# Mutating a minibinder against p53 and DNA damage-regulated protein 1

The target is p53 and DNA damage-regulated protein 1 from Eucestoda.

Target sequence: MDSVRLAKLFRDLEELEAAAEKVVSSQEKCKLYEMNRRKSQEALNRLNDNNAPNVVWACLSHQFFKVPKDALKTALKSDMNTLSTEVSSLRNDIKRDLEDLRKLEGKDPLKGFNLKPLTRDEVSAVTGIY

Starting binder: MAIRLNGRSPETARRIIRRLIEEGALELPAELAPLYERLATAEPDPETDRLFEEFVRAVEAAR

In silico complex, binder last:
């Protein structure tokens, strides 16, 4: 194999790996943001309880802050809105990046190298049947 | 009642604290304003996380 063909093969493999890493990175961020949103919703549910006092303790970084309940509720709602927007953006990015990855896998000279992992995720996301 | 905000990502914790300061629920000491502004735009990394912990401790100590 001449040096030109070998260099092209390495560039093609690097491109495929970069595209896959981009999808994985976005999926990991999405999971983290969804978990944070759920934790904030759980806190909001407790603050919405009829028995919740007007002043509460917020614990962060091993420090306790006495803050008004309504101020904390506003802060949690604001953060949840930000996370929801970012999750929606990440999901759109993942959809686009998965399509790009499929195109690169179709051109891969080492065909079959990564086909299986994307097939399961793609079927579940598209059909919603399973 | 205690609401635990720990265990969230540092980015989320910073946004919540920022909102509390903006709402007037936490006072921002004037000497901490430069650090606050630096943390508002910093990228998440271990050094930023450590500085944020120091910032939160300093805000609590000034109350």
């Amino acid at each position: 194999m001449d040096s030109v063909r070998l260099a092209k093969l390495f560039r093609d493999l690097e491109e495929l790996e970069a595209a896959a890493e981009k999808v994985v990175s976005s999926q990991e961020k999405c999971k983290l943001y969804e978990m944070n949103r759920r934790k904030s919703q759980e806190a909001l549910n407790r603050l919405n309880d009829n028995n919740a006092p007007n002043v509460v303790w917020a614990c962060l970084s091993h420090q306790f802050f006495k803050v008004p309940k309504d101020a904390l509720k506003t802060a949690l709602k604001s953060d949840m809105n930000t996370l929801s927007t970012e999750v929606s953006s990440l999901r759109n990015d993942i959809k686009r990046d998965l399509e790009d990855l499929r195109k690169l896998e179709g051109k891969d000279p080492l065909k079959g190298f990564n086909l299986k992992p994307l097939t399961r995720d793609e079927v579940s996301a598209v059909t919603g049947i399973y | 009642m205690a609401i635990r905000l720990n265990g969230r990502s540092p980015e989320t914790a910073r946004r919540i604290i920022r909102r509390l300061i903006e709402e007037g629920a936490l006072e921002l000491p004037a000497e901490l304003a430069p650090l606050y502004e630096r943390l508002a735009t910093a990228e998440p990394d271990p050094e930023t996380d450590r500085l944020f912990e120091e910032f939160v401790r300093a805000v609590e100590a000034a109350r």

All structures and binding changes here are computed predictions, not laboratory measurements.

## Arg8 to Tyr, Arg19 to Gln and Leu26 to Arg

Assuming the binder acquires Arg8 to Tyr, Arg19 to Gln and Leu26 to Arg, the predicted complex is far less stable. In the starting binder, loop residue Arg8 hydrogen-bonds to the target's Ser40 and Lys39 backbone, Arg19 in the first helix rests on target Ala75, and loop residue Leu26 lies against target Phe65. The mutant cannot be placed reliably, so no single mutation can be blamed. The starting binder remains the parent sequence, which changes only when a mutant improves on it.

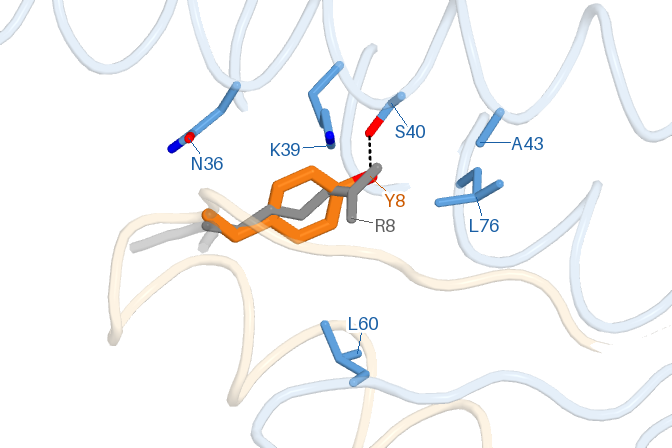
Arg8 to Tyr near target Asn36, Lys39 and Ser40, with the old side chain gray, the new one orange and target residues blue. Each close-up shows one of several predicted models, with close polar atoms joined by dashes; the text follows the consensus of the predictions, so the two can differ.

## Arg15 to Met

Carrying Arg15 to Met, the binder is predicted to bind less well than the parent sequence. From the first helix, the arginine forms a salt bridge with target Asp79 and leans on target Thr82. Methionine is long but uncharged and only grazes that aspartate, so the lost charge pair is the likely cost.

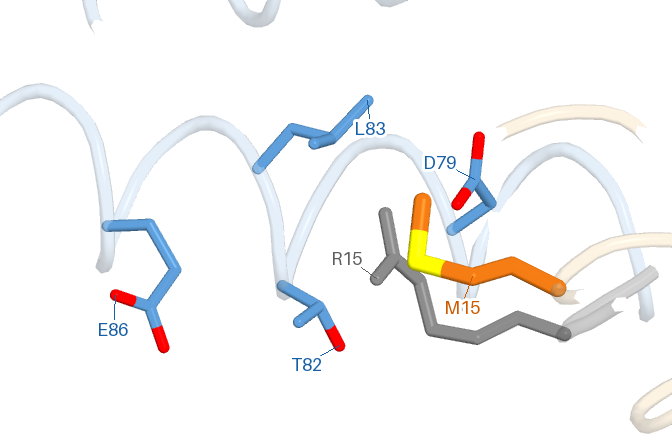
Arg15 to Met beside target Asp79, Thr82, Leu83 and Glu86.

## Asn6 to Asp

After Asn6 to Asp, the binder is expected to bind more tightly. This residue sits in the loop following the binder's strand. The asparagine pairs backbone to backbone with target Cys59, whereas the aspartate contacts target Leu60 and hydrogen-bonds to the target's Ser61 backbone. Binder Leu5 also picks up target Ala58, so the benefit may come from the loop settling differently. Asp6 enters the parent sequence.

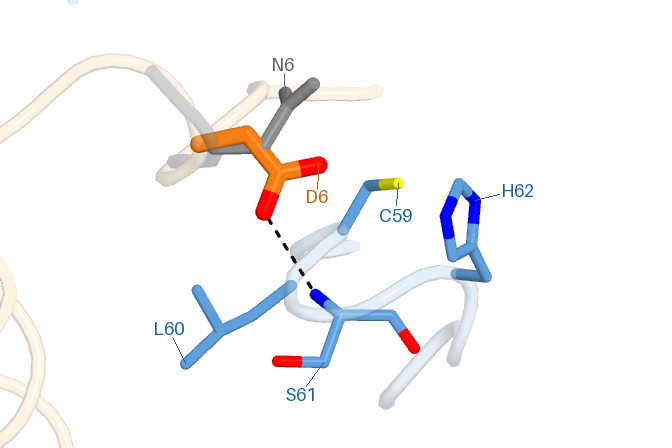
Asn6 to Asp with target Cys59, Leu60, Ser61 and His62.

## Ile3 to Tyr

When Ile3 to Tyr is modeled, the complex is strongly destabilized. The isoleucine projects from the binder's strand toward target Arg46, Leu47 and Leu72. Tyrosine preserves the backbone pairing with target Trp57 and Cys59 but trades target Leu72 for Val56, while binder Met1 loses its packing on target Ala52, Pro53 and Val56. The ring appears too big for the site and crowds out its neighbor.

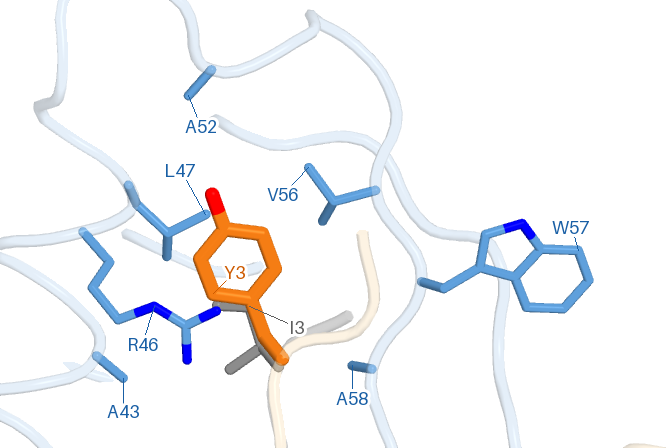
Ile3 to Tyr among target Arg46, Leu47, Ala52 and Val56.

## Glu23 to Thr

With Glu23 to Thr, the modeled complex is about as stable as before. Late in the binder's first helix, glutamate only brushes target Thr74, and threonine only brushes target Ala71. Binder Arg19 gains a hydrogen bond to target Ser78, without evident benefit, and the parent sequence keeps Glu23.

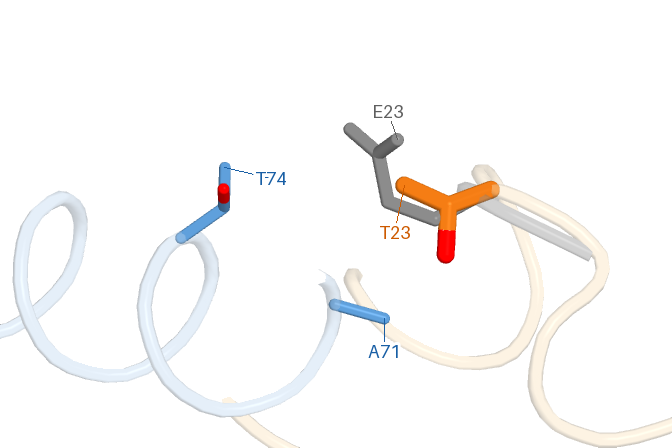
Glu23 to Thr near target Ala71 and Thr74.

## Arg63 to Ile

Carrying Arg63 to Ile, the binder is essentially unchanged in predicted binding. Its C-terminal arginine skims target Phe64, Phe65 and Lys66, and isoleucine skims just the Phe65 ring. With so little buried, exchanging a charge for a hydrophobic group probably matters little. Arg63 stays.

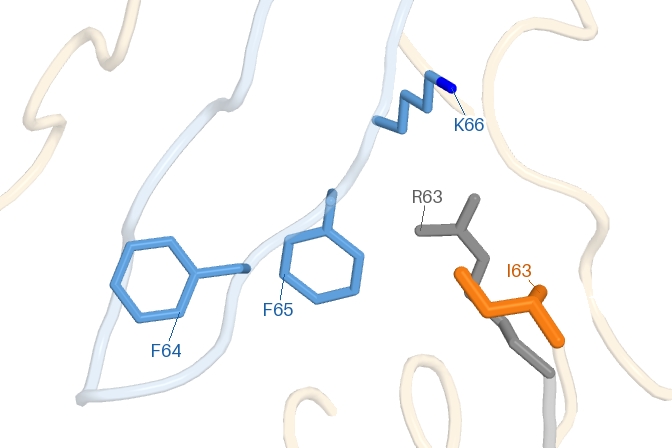
Arg63 to Ile alongside target Phe64, Phe65 and Lys66.

## Met1 to Tyr, Arg4 to Ala and Arg57 to Lys

After Met1 to Tyr, Arg4 to Ala and Arg57 to Lys, the binder is predicted to bind more loosely. At its N-terminus, Tyr1 keeps the methionine's contacts and adds a hydrogen bond to the target's Arg46 backbone. In its third helix, Lys57 still meets target Gln63. On its strand, Ala4 gives up most of the arginine's packing on target Cys59, and neighboring Ile3 slips off target Leu72. Poorer strand packing is a plausible cause, but the mutations are not tested separately.

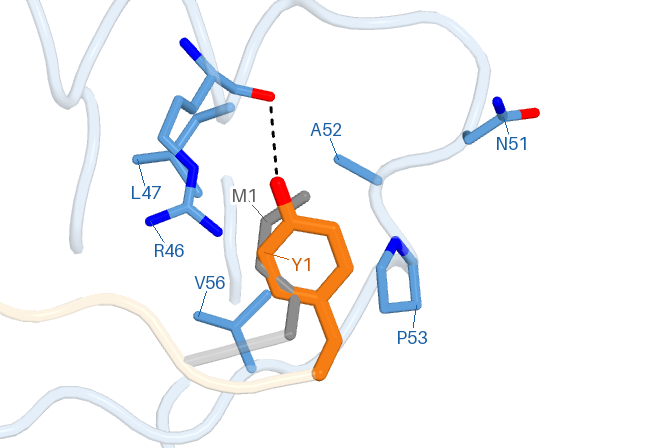
Met1 to Tyr near target Arg46, Ala52, Pro53 and Val56.

## Thr12 to Leu, Ile16 to Leu and Ile17 to Gln

When Thr12 to Leu, Ile16 to Leu and Ile17 to Gln are modeled together, the complex is greatly destabilized. All lie in the binder's first helix. Leu12 loses the threonine's hydrogen bond to target Asn36, Leu16 contacts target Ala75 instead of Asp79, and polar Gln17 scarcely touches target Leu60, where isoleucine packs. The binder shifts, breaking its Ser9 hydrogen bonds to target Asn36 and its Arg15 salt bridge to target Asp79. Together, the changes seem to unseat the helix.

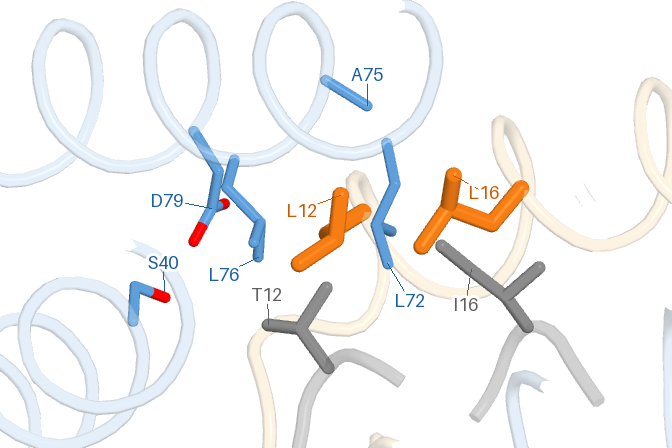
Ile16 to Leu and Thr12 to Leu near target Ser40, Ala75, Leu76 and Asp79, with the old binder laid onto the new pose.

## Gly7 to Ala

Should the binder acquire Gly7 to Ala, the predicted complex is less stable. The loop glycine lightly touches target Met35, Asn36 and Lys39, and alanine retains only the touch on that lysine. Binder Asp6 also loses its hydrogen bond to target Ser61. These modest changes explain little, though the loop may need a backbone shape that glycine adopts more easily.

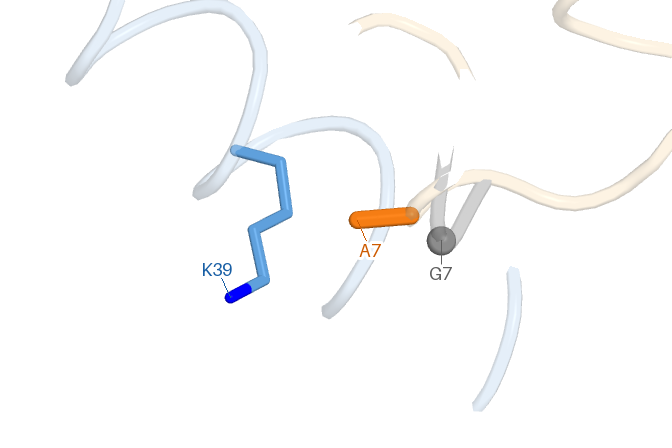
Gly7 to Ala next to target Lys39.

## Ile3 to Trp

Carrying Ile3 to Trp, the binder is severely impaired in predicted binding relative to the parent sequence. As with tyrosine, the strand pairing survives, but the ring leaves target Leu72 for Val56 and binder Met1 comes away from target Ala52, Pro53 and Val56. The repeated pattern argues that this site has room for a branched aliphatic side chain but not a large aromatic one.

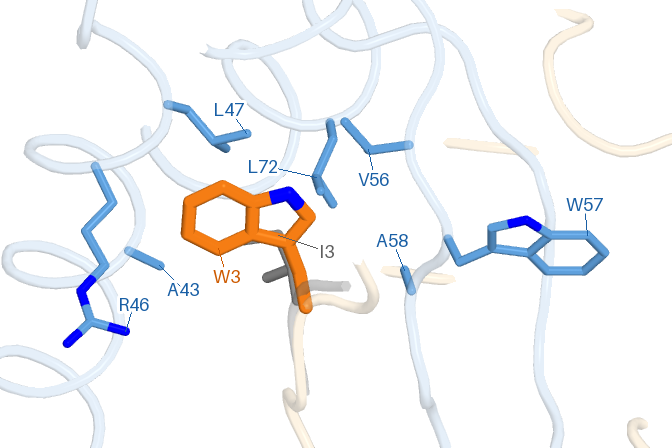
Ile3 to Trp among target Arg46, Leu47, Val56 and Leu72.

## Glu11 to Leu

After Glu11 to Leu, the binder is predicted to bind more tightly. Near the start of its first helix, the glutamate sits close to another negative charge, target Glu86. Leucine makes only glancing contact with target Tyr33, so relief of repulsion is a likelier explanation than new packing. Binder Gly7 gains a backbone hydrogen bond to target Lys39, while binder Asp6 lets go of target Leu60 and Ser61, suggesting those contacts are dispensable. Leu11 joins Asp6 in the parent sequence.

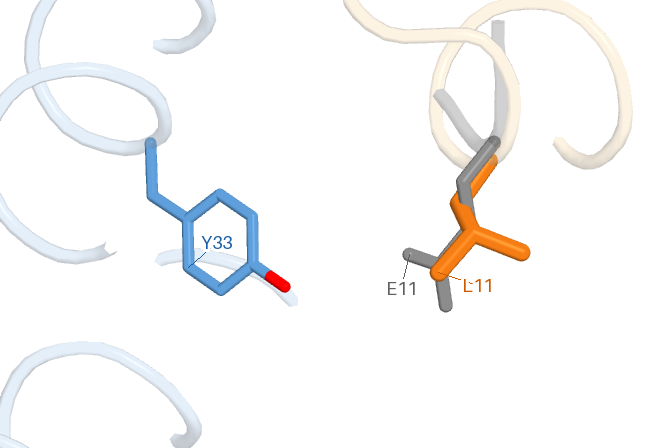
Glu11 to Leu near target Tyr33.

## Arg57 to Ile

When Arg57 to Ile is modeled, the complex is largely unaffected. Both side chains reach from the binder's third helix to rest on target Gln63, as lysine does, so this contact seems not to need a charge. The parent sequence retains Arg57.

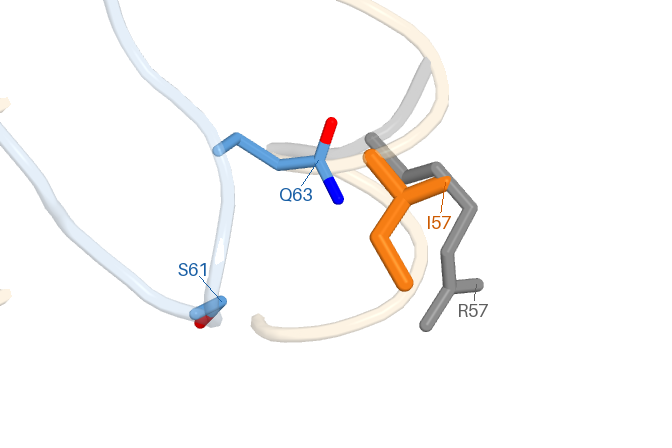
Arg57 to Ile with target Ser61 and Gln63.

## Leu5 to Phe

Assuming Leu5 to Phe, the predicted complex is about as stable as before. Just past the binder's strand, leucine lies among target Ala58, Leu60 and Leu72. Phenylalanine keeps the target leucines and the backbone bond to target Cys59, and reaches target Leu76 instead of Ala58. Nearby contacts are both gained and lost. This hydrophobic site apparently accepts a ring without rewarding it, and Leu5 stays.

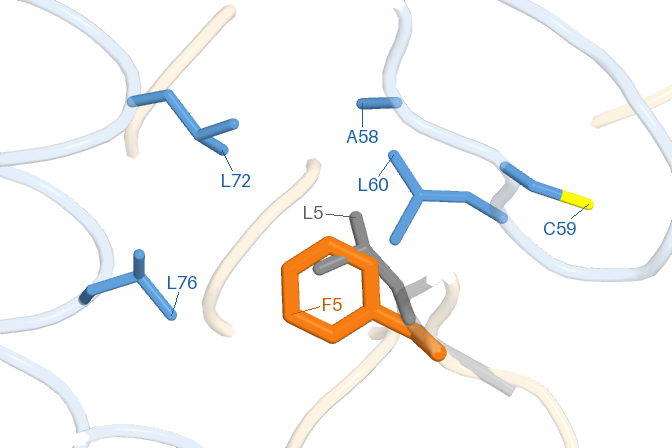
Leu5 to Phe among target Ala58, Leu60, Leu72 and Leu76.

## Arg8 to Leu, Ile21 to Val and Glu60 to Arg

Carrying Arg8 to Leu, Ile21 to Val and Glu60 to Arg, the binder is predicted to bind far less well. Its Leu8 still packs against target Asn36 and Lys39 but cannot make the arginine's hydrogen bonds. In its third helix, Arg60 stays on target Phe65, leaves Gln63 and hydrogen-bonds to the target's Phe64 backbone. Binder position 21 has no persistent target contact with either residue. Binder Thr12 and Arg15 also lose packing on target Asp79 and Thr82, respectively, but the contacts do not clearly account for so large a drop.

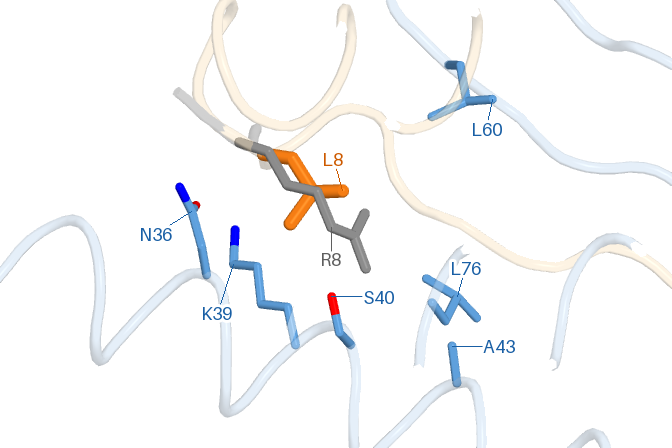
Arg8 to Leu near target Asn36, Lys39 and Ser40.

## Arg8 to Tyr

After Arg8 to Tyr alone, the binder is expected to bind much as before. Tyrosine preserves the packing on target Asn36 and Lys39 and the hydrogen bond to target Ser40, losing the bond to the target's Lys39 backbone. Arginine is therefore not essential, although it stays for now. This hints that the first mutant's trouble involves binder position 19 or 26, though its parent sequence differs.

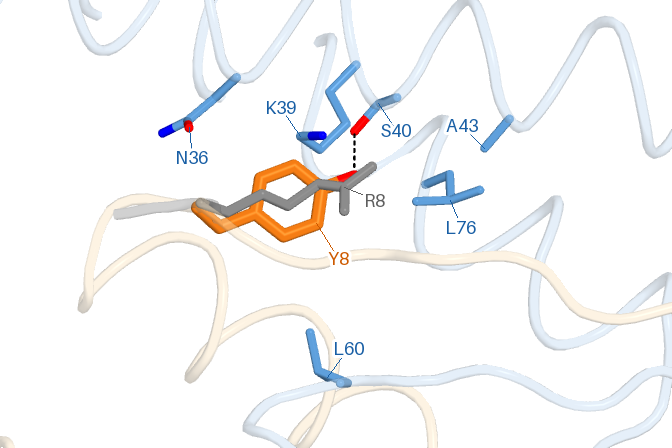
Arg8 to Tyr with target Asn36, Lys39, Ser40 and Ala43.

## Leu26 to Phe

When Leu26 to Phe is modeled, the complex is sharply destabilized. The binder's loop leucine contacts both target Phe65 and Val67, while phenylalanine keeps only the former. Farther away, binder Ser9 loses its backbone hydrogen bond to target Asn36 and binder Val56 leaves target Gln63. Since both side chains are hydrophobic, the problem is probably shape.

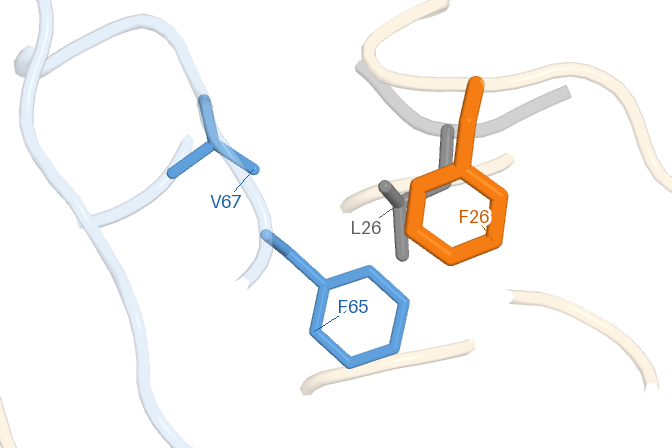
Leu26 to Phe beside target Phe65 and Val67.

## Arg8 to Leu, Thr12 to Ser and Glu60 to Arg

If the binder acquires Arg8 to Leu, Thr12 to Ser and Glu60 to Arg, the predicted complex is more stable. Its Leu8 again keeps the packing on target Asn36 and Lys39 without hydrogen bonds. Where Thr12 rests against target Asn36 and Asp79, the smaller Ser12 hydrogen-bonds to the aspartate. Binder Arg60 retains the glutamate's contacts with target Gln63 and Phe65 and adds a hydrogen bond to the target's Phe64 backbone. Binder Asp6 also regains its backbone pairing with target Cys59.

The earlier mutant with Leu8 and Arg60 differs only in having Thr12 and Val21. Ser12 may help, Val21 may harm the binder's own packing, or both; the comparison cannot separate them. All three mutations pass into the parent sequence.

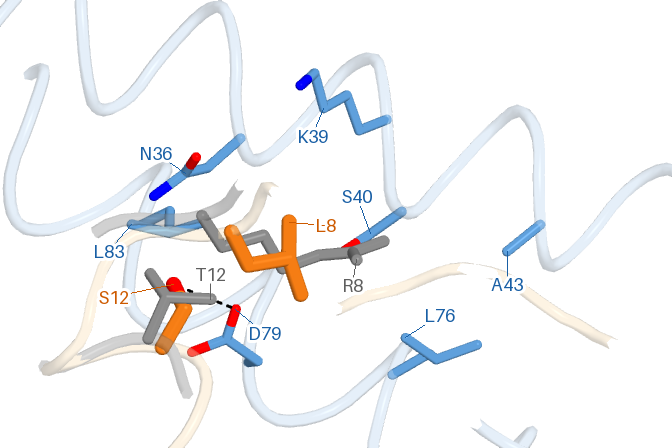
Arg8 to Leu and Thr12 to Ser near target Asn36, Lys39, Ser40 and Asp79.

## Leu5 to Asp

Carrying Leu5 to Asp, the binder is greatly impaired in predicted binding. Aspartate keeps contact with target Cys59 and Leu60 and hydrogen-bonds to the target's Ser61 backbone, but abandons target Leu76. Binder Asp6 loses its pairing with target Cys59. Given that phenylalanine is tolerated, the likely penalty is putting a charge where the target needs hydrophobic cover.

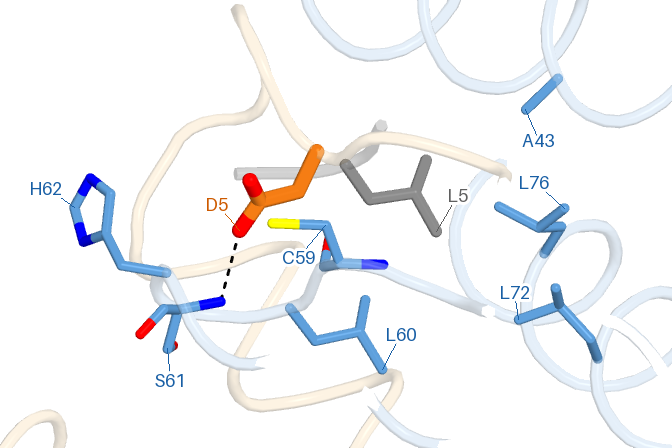
Leu5 to Asp among target Cys59, Leu60, Ser61 and Leu76.

## Ala25 to Lys, Val56 to Met and Arg60 to Tyr

After Ala25 to Lys, Val56 to Met and Arg60 to Tyr, the binder is predicted to bind much more loosely. Its loop residue Lys25 keeps alanine's contact with target Pro68 and adds Ala71. In its third helix, Met56 loses target Gln63, and Tyr60 loses the hydrogen bond to the target's Phe64 backbone. Binder Ile16, Leu20 and Leu26 each shed packing too. The added bulk may pry the surfaces apart, though no mutation is isolated.

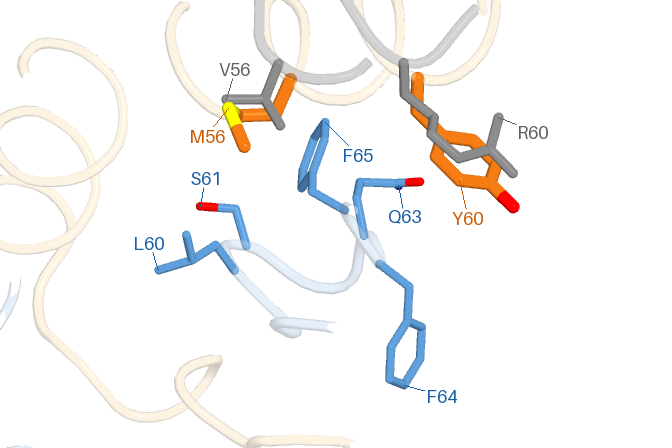
Val56 to Met and Arg60 to Tyr near target Ser61, Gln63, Phe64 and Phe65.

## What the target asks of a binder

The best design carries Asn6 to Asp, Arg8 to Leu, Glu11 to Leu, Thr12 to Ser and Glu60 to Arg. It is predicted to bind far better than the starting binder, with a confidently modeled interface.

Final binder: MAIRLDGLSPLSARRIIRRLIEEGALELPAELAPLYERLATAEPDPETDRLFEEFVRAVRAAR

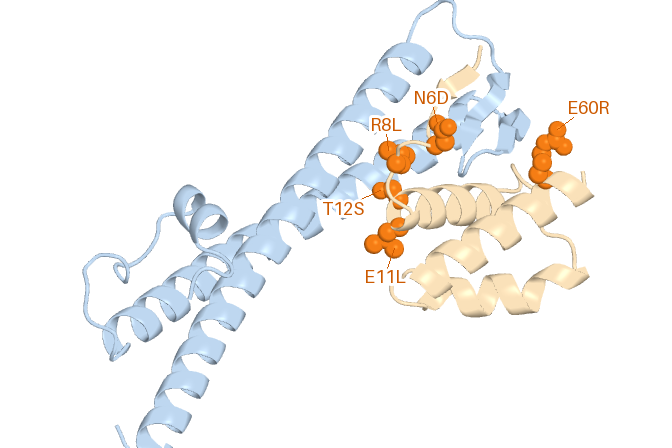
The whole final complex, with the target pale blue, the binder pale orange and side chains that differ from the start as orange spheres.

The predictions favor an N-terminal strand that pairs with target Trp57 and Cys59, backed by well-fitted hydrophobic side chains: binder Ile3 against target Leu47 and Leu72, leucine or phenylalanine at binder position 5 against target Leu60 and Leu76, and binder Leu26 against target Phe65 and Val67. The adjoining binder loop does well with Asp6 and Gly7.

Facing the target's acidic Asp79 and Glu86, they favor a positive charge at binder position 15, where arginine bridges to both, and an uncharged residue at 11. Binder Ser12, Ile16, Ile17, Val56 and Arg60 complete the interface, though their support comes only from combined mutations. Binder positions 8, 23, 57 and 63 tolerate the single substitutions tried.

The predictions disfavor large rings at binder positions 3 and 26, aspartate at 5, alanine at 7 and loss of the charge at 15. In these models, a new hydrogen bond or a larger side chain does not make up for disturbing packing that already fits.